User: A helix on the target, the iron-sulfur cluster co-chaperone HscB, presents a methionine to the hydrophobic face of a nanobody.

The target's sequence is: MWRGAAGSLRRVWGVPGRPWSSGGNAASESRGTPSCWNCGSQGAPLGGDVLFCSACRALQPPSPEPDFFRLMDCGRSFTVDVRKLQRRYQQLQRQVHPDNFSQKSQTERDFSEQHSTLVNEAYRTLLTPISRGLYLLKLHGMEIPEGTDSGMDMEFLGEIMEVNEKLAEAHSEAATKEIGAFVRAKQKELTEDLAKAFEQGDLQKAKKLLGKMKYFSNLDEKVKIKTTPT

The starting nanobody is: EVQLVESGGGLVQPGGSLTLSCAASGFTLSGYVIAWYRQAPGKKRELVAYINEGGGTDYMKSVKGRFTISRDNAKNSVYLQMNSLRAEDTAVYYCAALDMETMPDYWGQGTLVTVSS

The two are predicted to dock like this:
Amino acid sequence: MWRGAAGSLRRVWGVPGRPWSSGGNAASESRGTPSCWNCGSQGAPLGGDVLFCSACRALQPPSPEPDFFRLMDCGRSFTVDVRKLQRRYQQLQRQVHPDNFSQKSQTERDFSEQHSTLVNEAYRTLLTPISRGLYLLKLHGMEIPEGTDSGMDMEFLGEIMEVNEKLAEAHSEAATKEIGAFVRAKQKELTEDLAKAFEQGDLQKAKKLLGKMKYFSNLDEKVKIKTTPT
Amino acid sequence: EVQLVESGGGLVQPGGSLTLSCAASGFTLSGYVIAWYRQAPGKKRELVAYINEGGGTDYMKSVKGRFTISRDNAKNSVYLQMNSLRAEDTAVYYCAALDMETMPDYWGQGTLVTVSS
């Protein structure tokens, strides 16, 4: 559950029970006639996705309830163009990174940190198939709790434990790399199946596949640790 | 120290029963998928049964209806009740704990079950 707060020139604060994780605030008018927190103009409409006021150019607070797909200029789908995602990420960070606000007011520096944190979170969430799929399930009201695997079955668990045993017994870089190639091939297969499940609207199958993908993601991490100098 | 300890193995006649225990120390089992495996001499290790965090269970075909896996979170333990034992159930039985998030695999040293007349 994500909740945020907005900032304005005369910050709405001191009211308990409204958590702040970002700086979105309501305008002073009841109909959503928003104003810029800094100058009071309509250069930063309430609920708009504007970063800067068009009148005074002050950095606005981030949305209190962000949609990562919308923030990163992507369609709400499992299939995402990763190169376009990366370009959007770089574009946003050039505009909001705290280094660009060192000479600005404390309010704008605070907003820049909030924006940059949110942009990082959105990028990391949408970058990989597993985190993207989990987020997409969350948007449909479904989650896989941490430490629980709803995709478990006898055949799958047997396969996972066999791969874990082979990795534990691997004594050469070549053996470890072979196991890594197997794990990554399985991840690709599951990713393709997951894309099909989302295209078909089969969210229960998508949930099961994501559970399986979490296991292979952990195996891939074990392979990387074993092959990475530390 | 973190470990899993199996117990309850032994010699039993065909048709008999045994209860295997898997107790954890140094960590809490409630967040793990717990599986029982067995390995007979000269054979590959095979998955016998599992119980997930929510209590869902499944079994290999040859033991379904005869074996029951259960979880006692208060004792930080998992059990395998084995009934109607057959000679082919003779094996070293291992328990394992698998956490999807961290993937630390905890394995016990095994407990021997021998079914012989």

How do they meet?

Expert: That methionine, M161, lies against the binder's Y37, L98 and W107. Nearby, the binder's framework and CDR2 cover the target's M154 and L157, while CDR3 reaches the helix carrying Y215 and K222. Numbering is sequential along each chain, and every residue mentioned above 117 belongs to the target. All structures and changes in binding here are computed, not measured.

User: Call the best design so far the parent. The first trial is D58R, at a CDR2 aspartate resting against the target's M154. Does it improve or worsen binding?

Expert: It greatly worsens predicted binding. No reliable pose emerges to explain why, though a long, positive side chain may fit poorly beside M154.

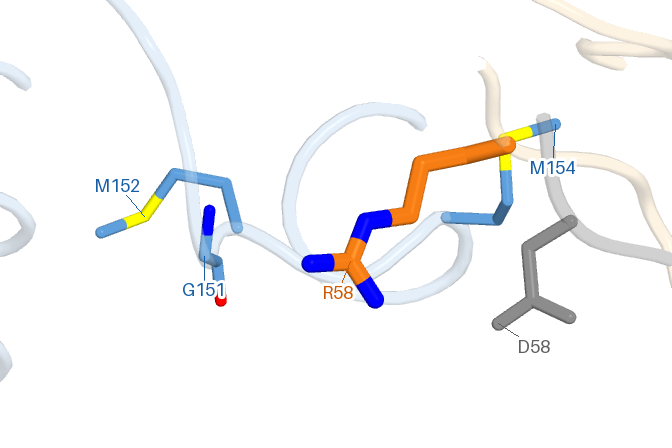
D58R near G151, M152 and M154, with the old side chain gray, the new one orange and target residues blue. These views use one predicted model apiece and draw its polar contacts as dashes; the text goes by what most predictions agree on, which may be fewer bonds.

User: In CDR3, E101 forms a salt bridge with the target's K214 but also touches the like-charged E146. Does E101Q make the binder stickier?

Expert: No, it is predicted to be about equally sticky, so the parent stays. The pose shifts, glutamine grazes G147 and N218, and the binder's K44 gains a salt bridge with E162. Lost attraction may be balanced by reduced repulsion and the new pairing.

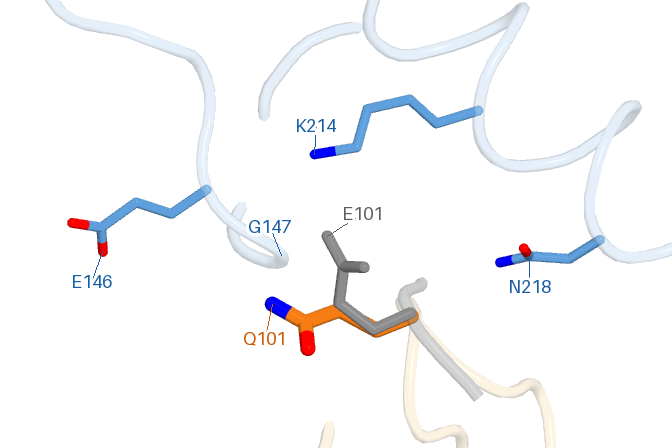
E101Q with the target's E146, G147, K214 and N218.

User: D105, also in CDR3, makes a salt bridge with the target's K222. Does D105E give better affinity than the parent has?

Expert: No, predicted affinity is about equal, and the swap is dropped. In a shifted pose, glutamate only brushes K222. New contacts may compensate: L98 meets L157, M103 meets I160, and E101 makes a backbone hydrogen bond to N218.

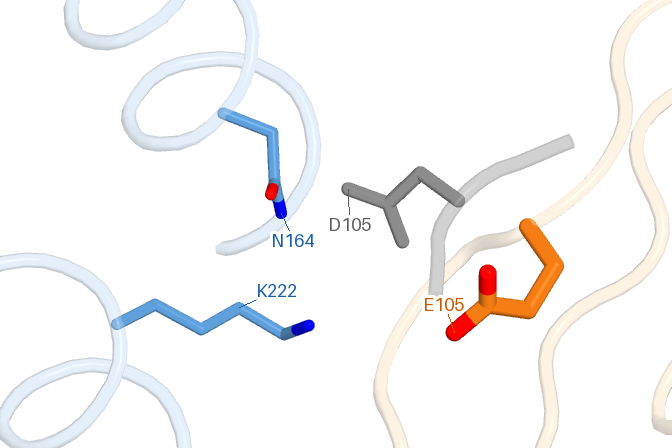
D105E with the target's N164 and K222.

User: Would you expect D58Y, replacing the aspartate against M154 with an aromatic ring, to help the binder engage?

Expert: No, it is expected to hinder engagement severely. The binder cannot be placed with confidence. Since arginine and tyrosine both fare badly, the cause could be their bulk or the loss of the negative charge.

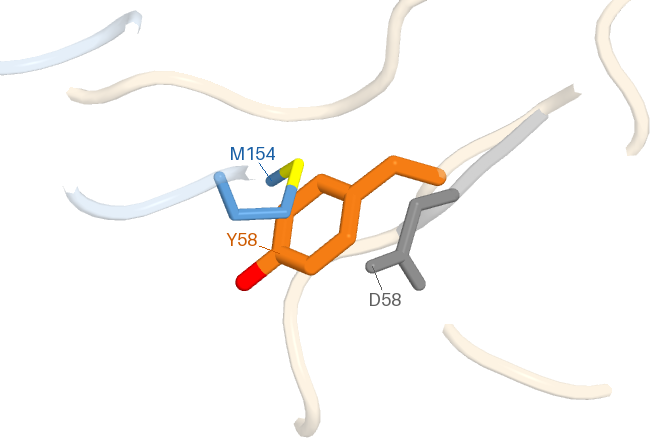
D58Y laid onto the parent's pose, with the target's M154.

User: E53 in CDR2 touches the target's T148. How does E53Y alter the interaction?

Expert: It leaves the predicted strength essentially unaltered, and the parent stands. Tyrosine lies against G147 and T148 and hydrogen-bonds to the backbone of G147. These added contacts do not explain the flat result, although gripping a loop may be worth little if it is mobile.

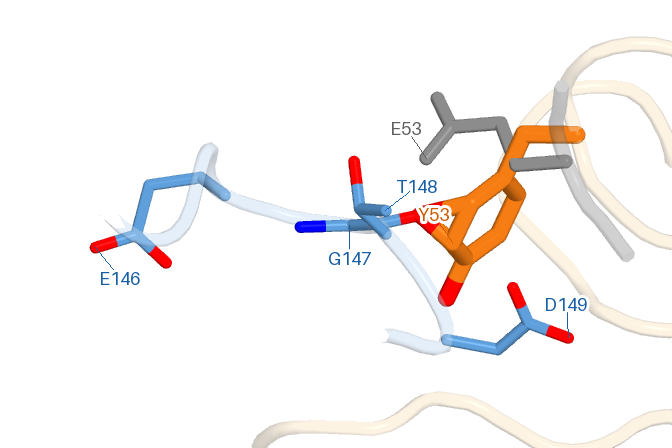
E53Y with the target's E146, G147, T148 and D149.

User: Y50 in CDR2 covers M152, D153, M154 and L157, and hydrogen-bonds to the backbone of M152. Is binding better or worse with Y50M?

Expert: Worse, by prediction, with no dependable pose. Methionine remains hydrophobic, but it probably cannot replace the broad ring, and it has no hydroxyl to offer the target's backbone.

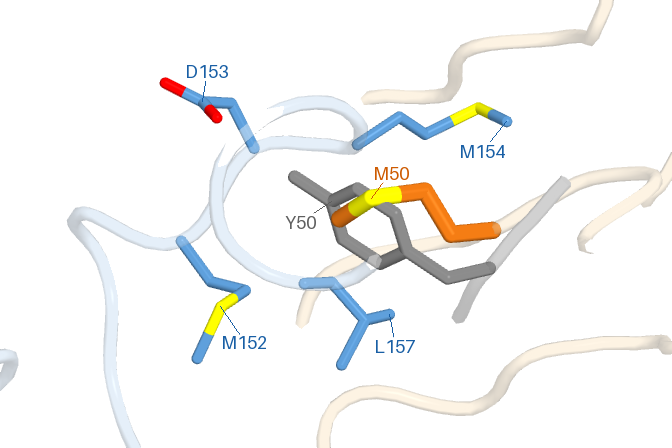
Y50M with the target's M152, D153, M154 and L157.

User: V33 in CDR1 sits against the target's M152. Does V33Y make the binder stickier?

Expert: No, it is modelled as less sticky. Its placement is uncertain, but tyrosine may be too large for a space that suits a compact valine.

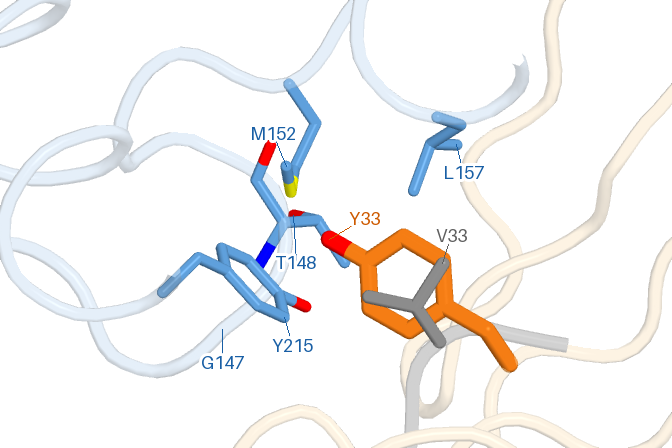
V33Y with the target's G147, T148, M152, L157 and Y215.

User: M100 in CDR3 leans on the target's G211 and Y215. Does M100Q offer better affinity than the parent?

Expert: No, computed affinity is poorer, and no clear pose emerges. Glutamine has a similar reach, so the likely problem is putting a polar amide where a hydrophobic side chain meets the Y215 ring.

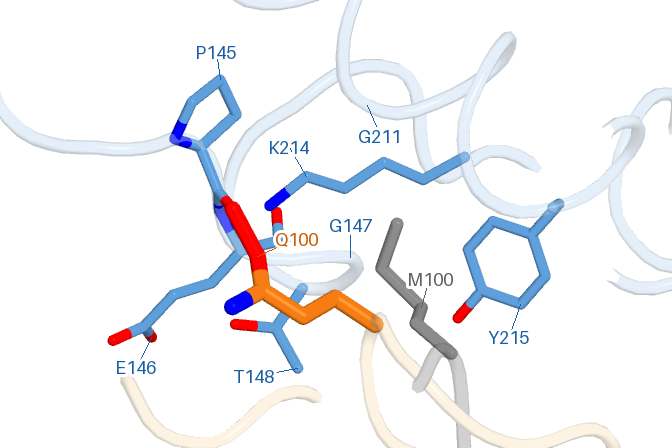
M100Q with target residues including E146, G211, K214 and Y215.

User: E101L replaces the glutamate that touches E146 and pairs with K214. Should that help engagement?

Expert: No, it is predicted to hinder it, and the new contacts are uncertain. Glutamine removes the same charge without an evident penalty, which suggests that this spot among charged residues prefers a polar side chain.

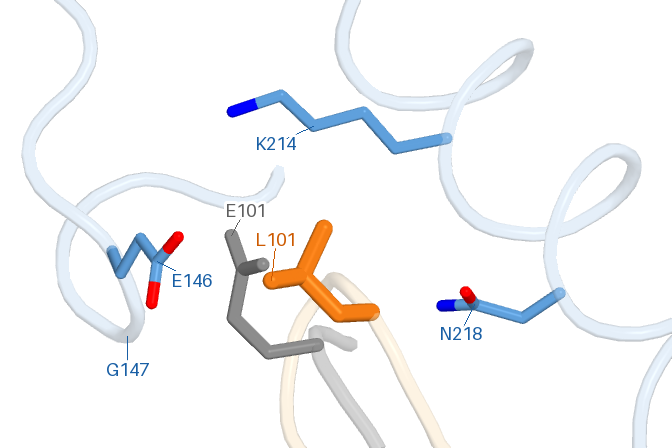
E101L with the target's E146, G147, K214 and N218.

User: D105Q puts a neutral amide in place of the aspartate paired with K222. How does the interaction change?

Expert: It is greatly enhanced in the prediction, and this design becomes the parent. Glutamine rests on M161 and hydrogen-bonds to its backbone and to N164. Elsewhere, V33 reaches L157, M100 reaches I160, and M103 gains a backbone hydrogen bond to N164, while W107 leaves M161. Glutamate is about as long yet brings no gain, so the amide's ability to donate hydrogen bonds, or its lack of charge near the target's E165, probably matters.

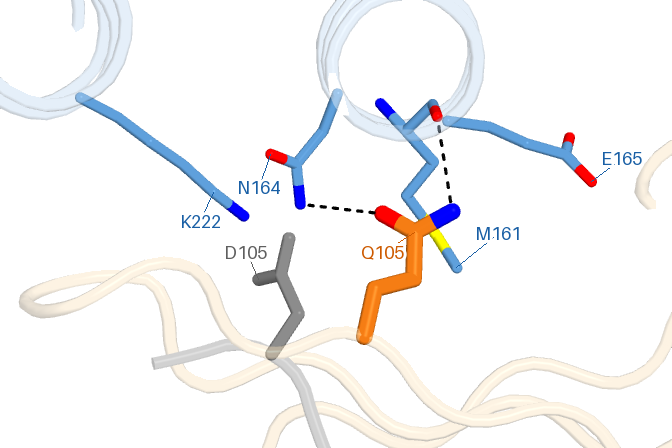
D105Q with the target's M161, N164, E165 and K222.

User: In this parent, M103 of CDR3 touches N164, N218 and L219, with backbone hydrogen bonds to N164 and K222. Does M103I improve or worsen binding?

Expert: It sharply worsens predicted binding, leaving no trustworthy pose. Isoleucine branches next to the backbone and may disturb those hydrogen bonds, while lacking methionine's flexible reach.

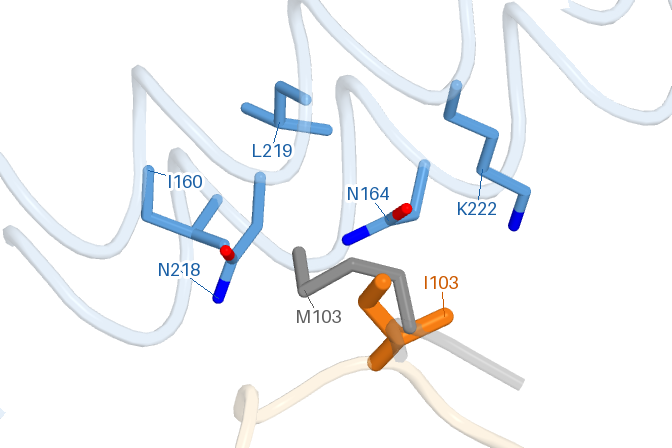
M103I with the target's I160, N164, N218, L219 and K222.

User: Y50T changes the tyrosine that bonds to the M152 backbone and covers M152, D153, M154 and L157. Is the binder stickier?

Expert: No, it is predicted to be far less sticky, with no settled placement. Threonine keeps a hydroxyl but is probably too short to make the same bond or cover the patch. Together with Y50M, this suggests a need for tyrosine's size and shape.

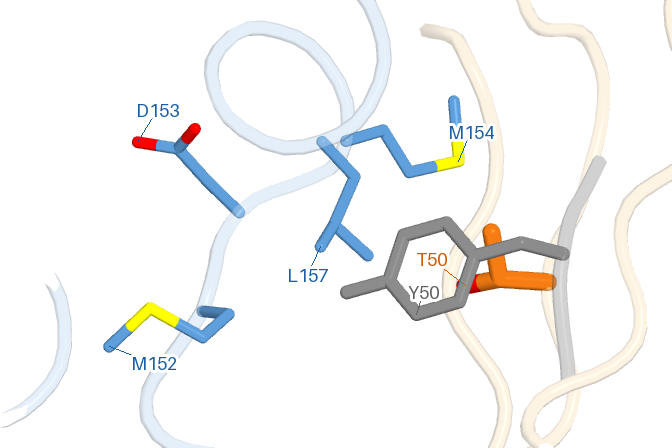
Y50T with the target's M152, D153, M154 and L157.

User: The binder's Q105 hydrogen-bonds to N164 and the backbone of M161. Does Q105N give better affinity than the parent?

Expert: No, expected affinity is poorer, so glutamine stays. Asparagine makes no lasting contact with the target. The binder's G54 gains a backbone hydrogen bond with G147, but N52 loses its bond to D149 and M100 leaves I160. One carbon shorter, the amide apparently cannot reach its partners.

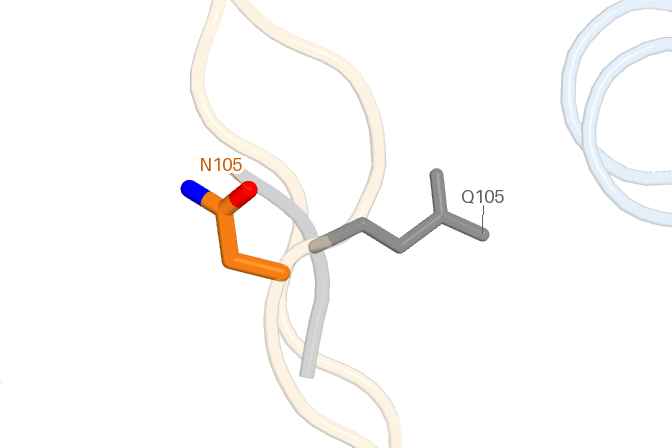
Q105N, with the parent laid onto the new pose and no target residue drawn.

User: L98 in CDR3 lies against the target's M161. Would you expect L98V to help engagement?

Expert: Yes, it is predicted to help, and this becomes the parent. Valine still touches M161, while M100 gains contact with L157 and M103 with Y215. N52 loses its hydrogen bond to D149. The smaller side chain may let CDR3 settle more snugly against the helices.

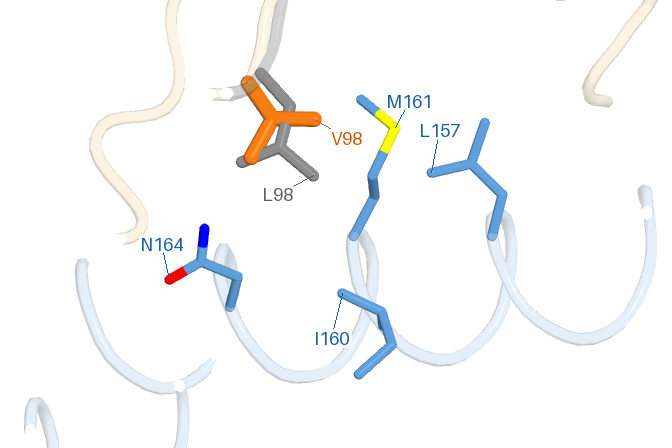
L98V with the target's L157, I160, M161 and N164.

User: The binder's M103 now contacts I160, Y215, N218 and L219, with backbone hydrogen bonds to N164 and K222. How does M103A alter the interaction?

Expert: The modelled interaction is diminished, so methionine stays. Alanine touches K222 and keeps the backbone bond to it, but loses the other contacts. W107 regains M161, while M100 leaves L157. A methyl group probably fills too little of the space between the helices.

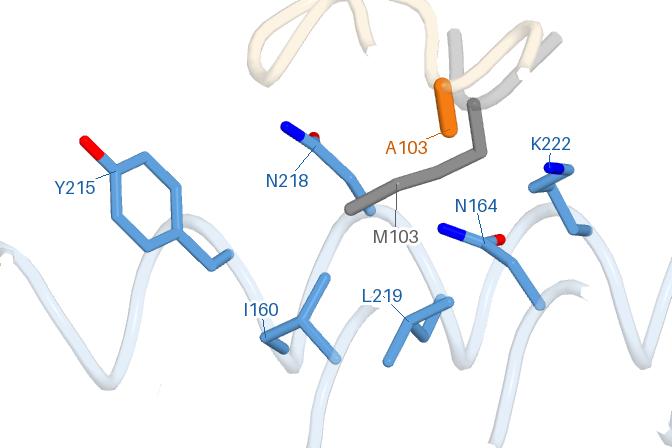
M103A with the target's I160, N164, Y215, N218, L219 and K222.

User: Which design comes out best overall?

Expert: The one carrying D105Q and L98V, which has a confidently modelled interface and is predicted to bind far better than the start.

Its sequence is: EVQLVESGGGLVQPGGSLTLSCAASGFTLSGYVIAWYRQAPGKKRELVAYINEGGGTDYMKSVKGRFTISRDNAKNSVYLQMNSLRAEDTAVYYCAAVDMETMPQYWGQGTLVTVSS

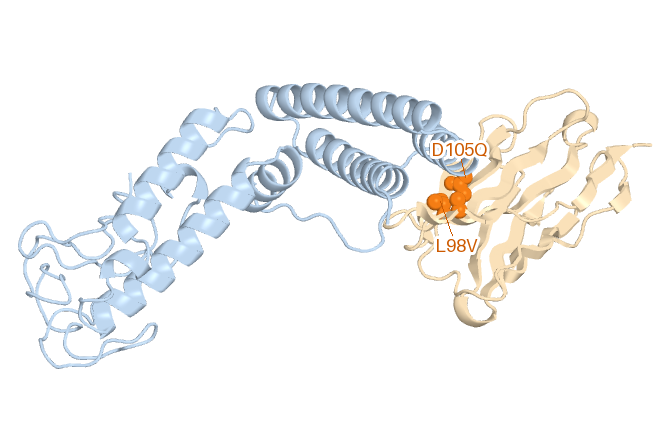
The final complex, with the target pale blue, the binder pale orange and the side chains changed by L98V and D105Q as orange spheres.

User: What does this target want from a binder?

Expert: The predictions favor well-fitted hydrophobic side chains against its helices, edged with hydrogen bonds. Around the target's M161, they prefer valine to leucine at binder position 98, and glutamine at 105, whose neutral amide reaches N164 and the M161 backbone. They favor flexible methionines at 100 and 103 against I160 and Y215, and tyrosine at 50 over M152, M154 and L157. The framework adds Y37 against M161, L47 against M154 and L157, and R45 and W107 at E165, though no swap tests these.

The predictions argue against bulky replacements for V33 or D58, removing the ring at 50, a polar amide at 100, leucine at 101, a branched or tiny side chain at 103, and an acid or shorter amide at 105.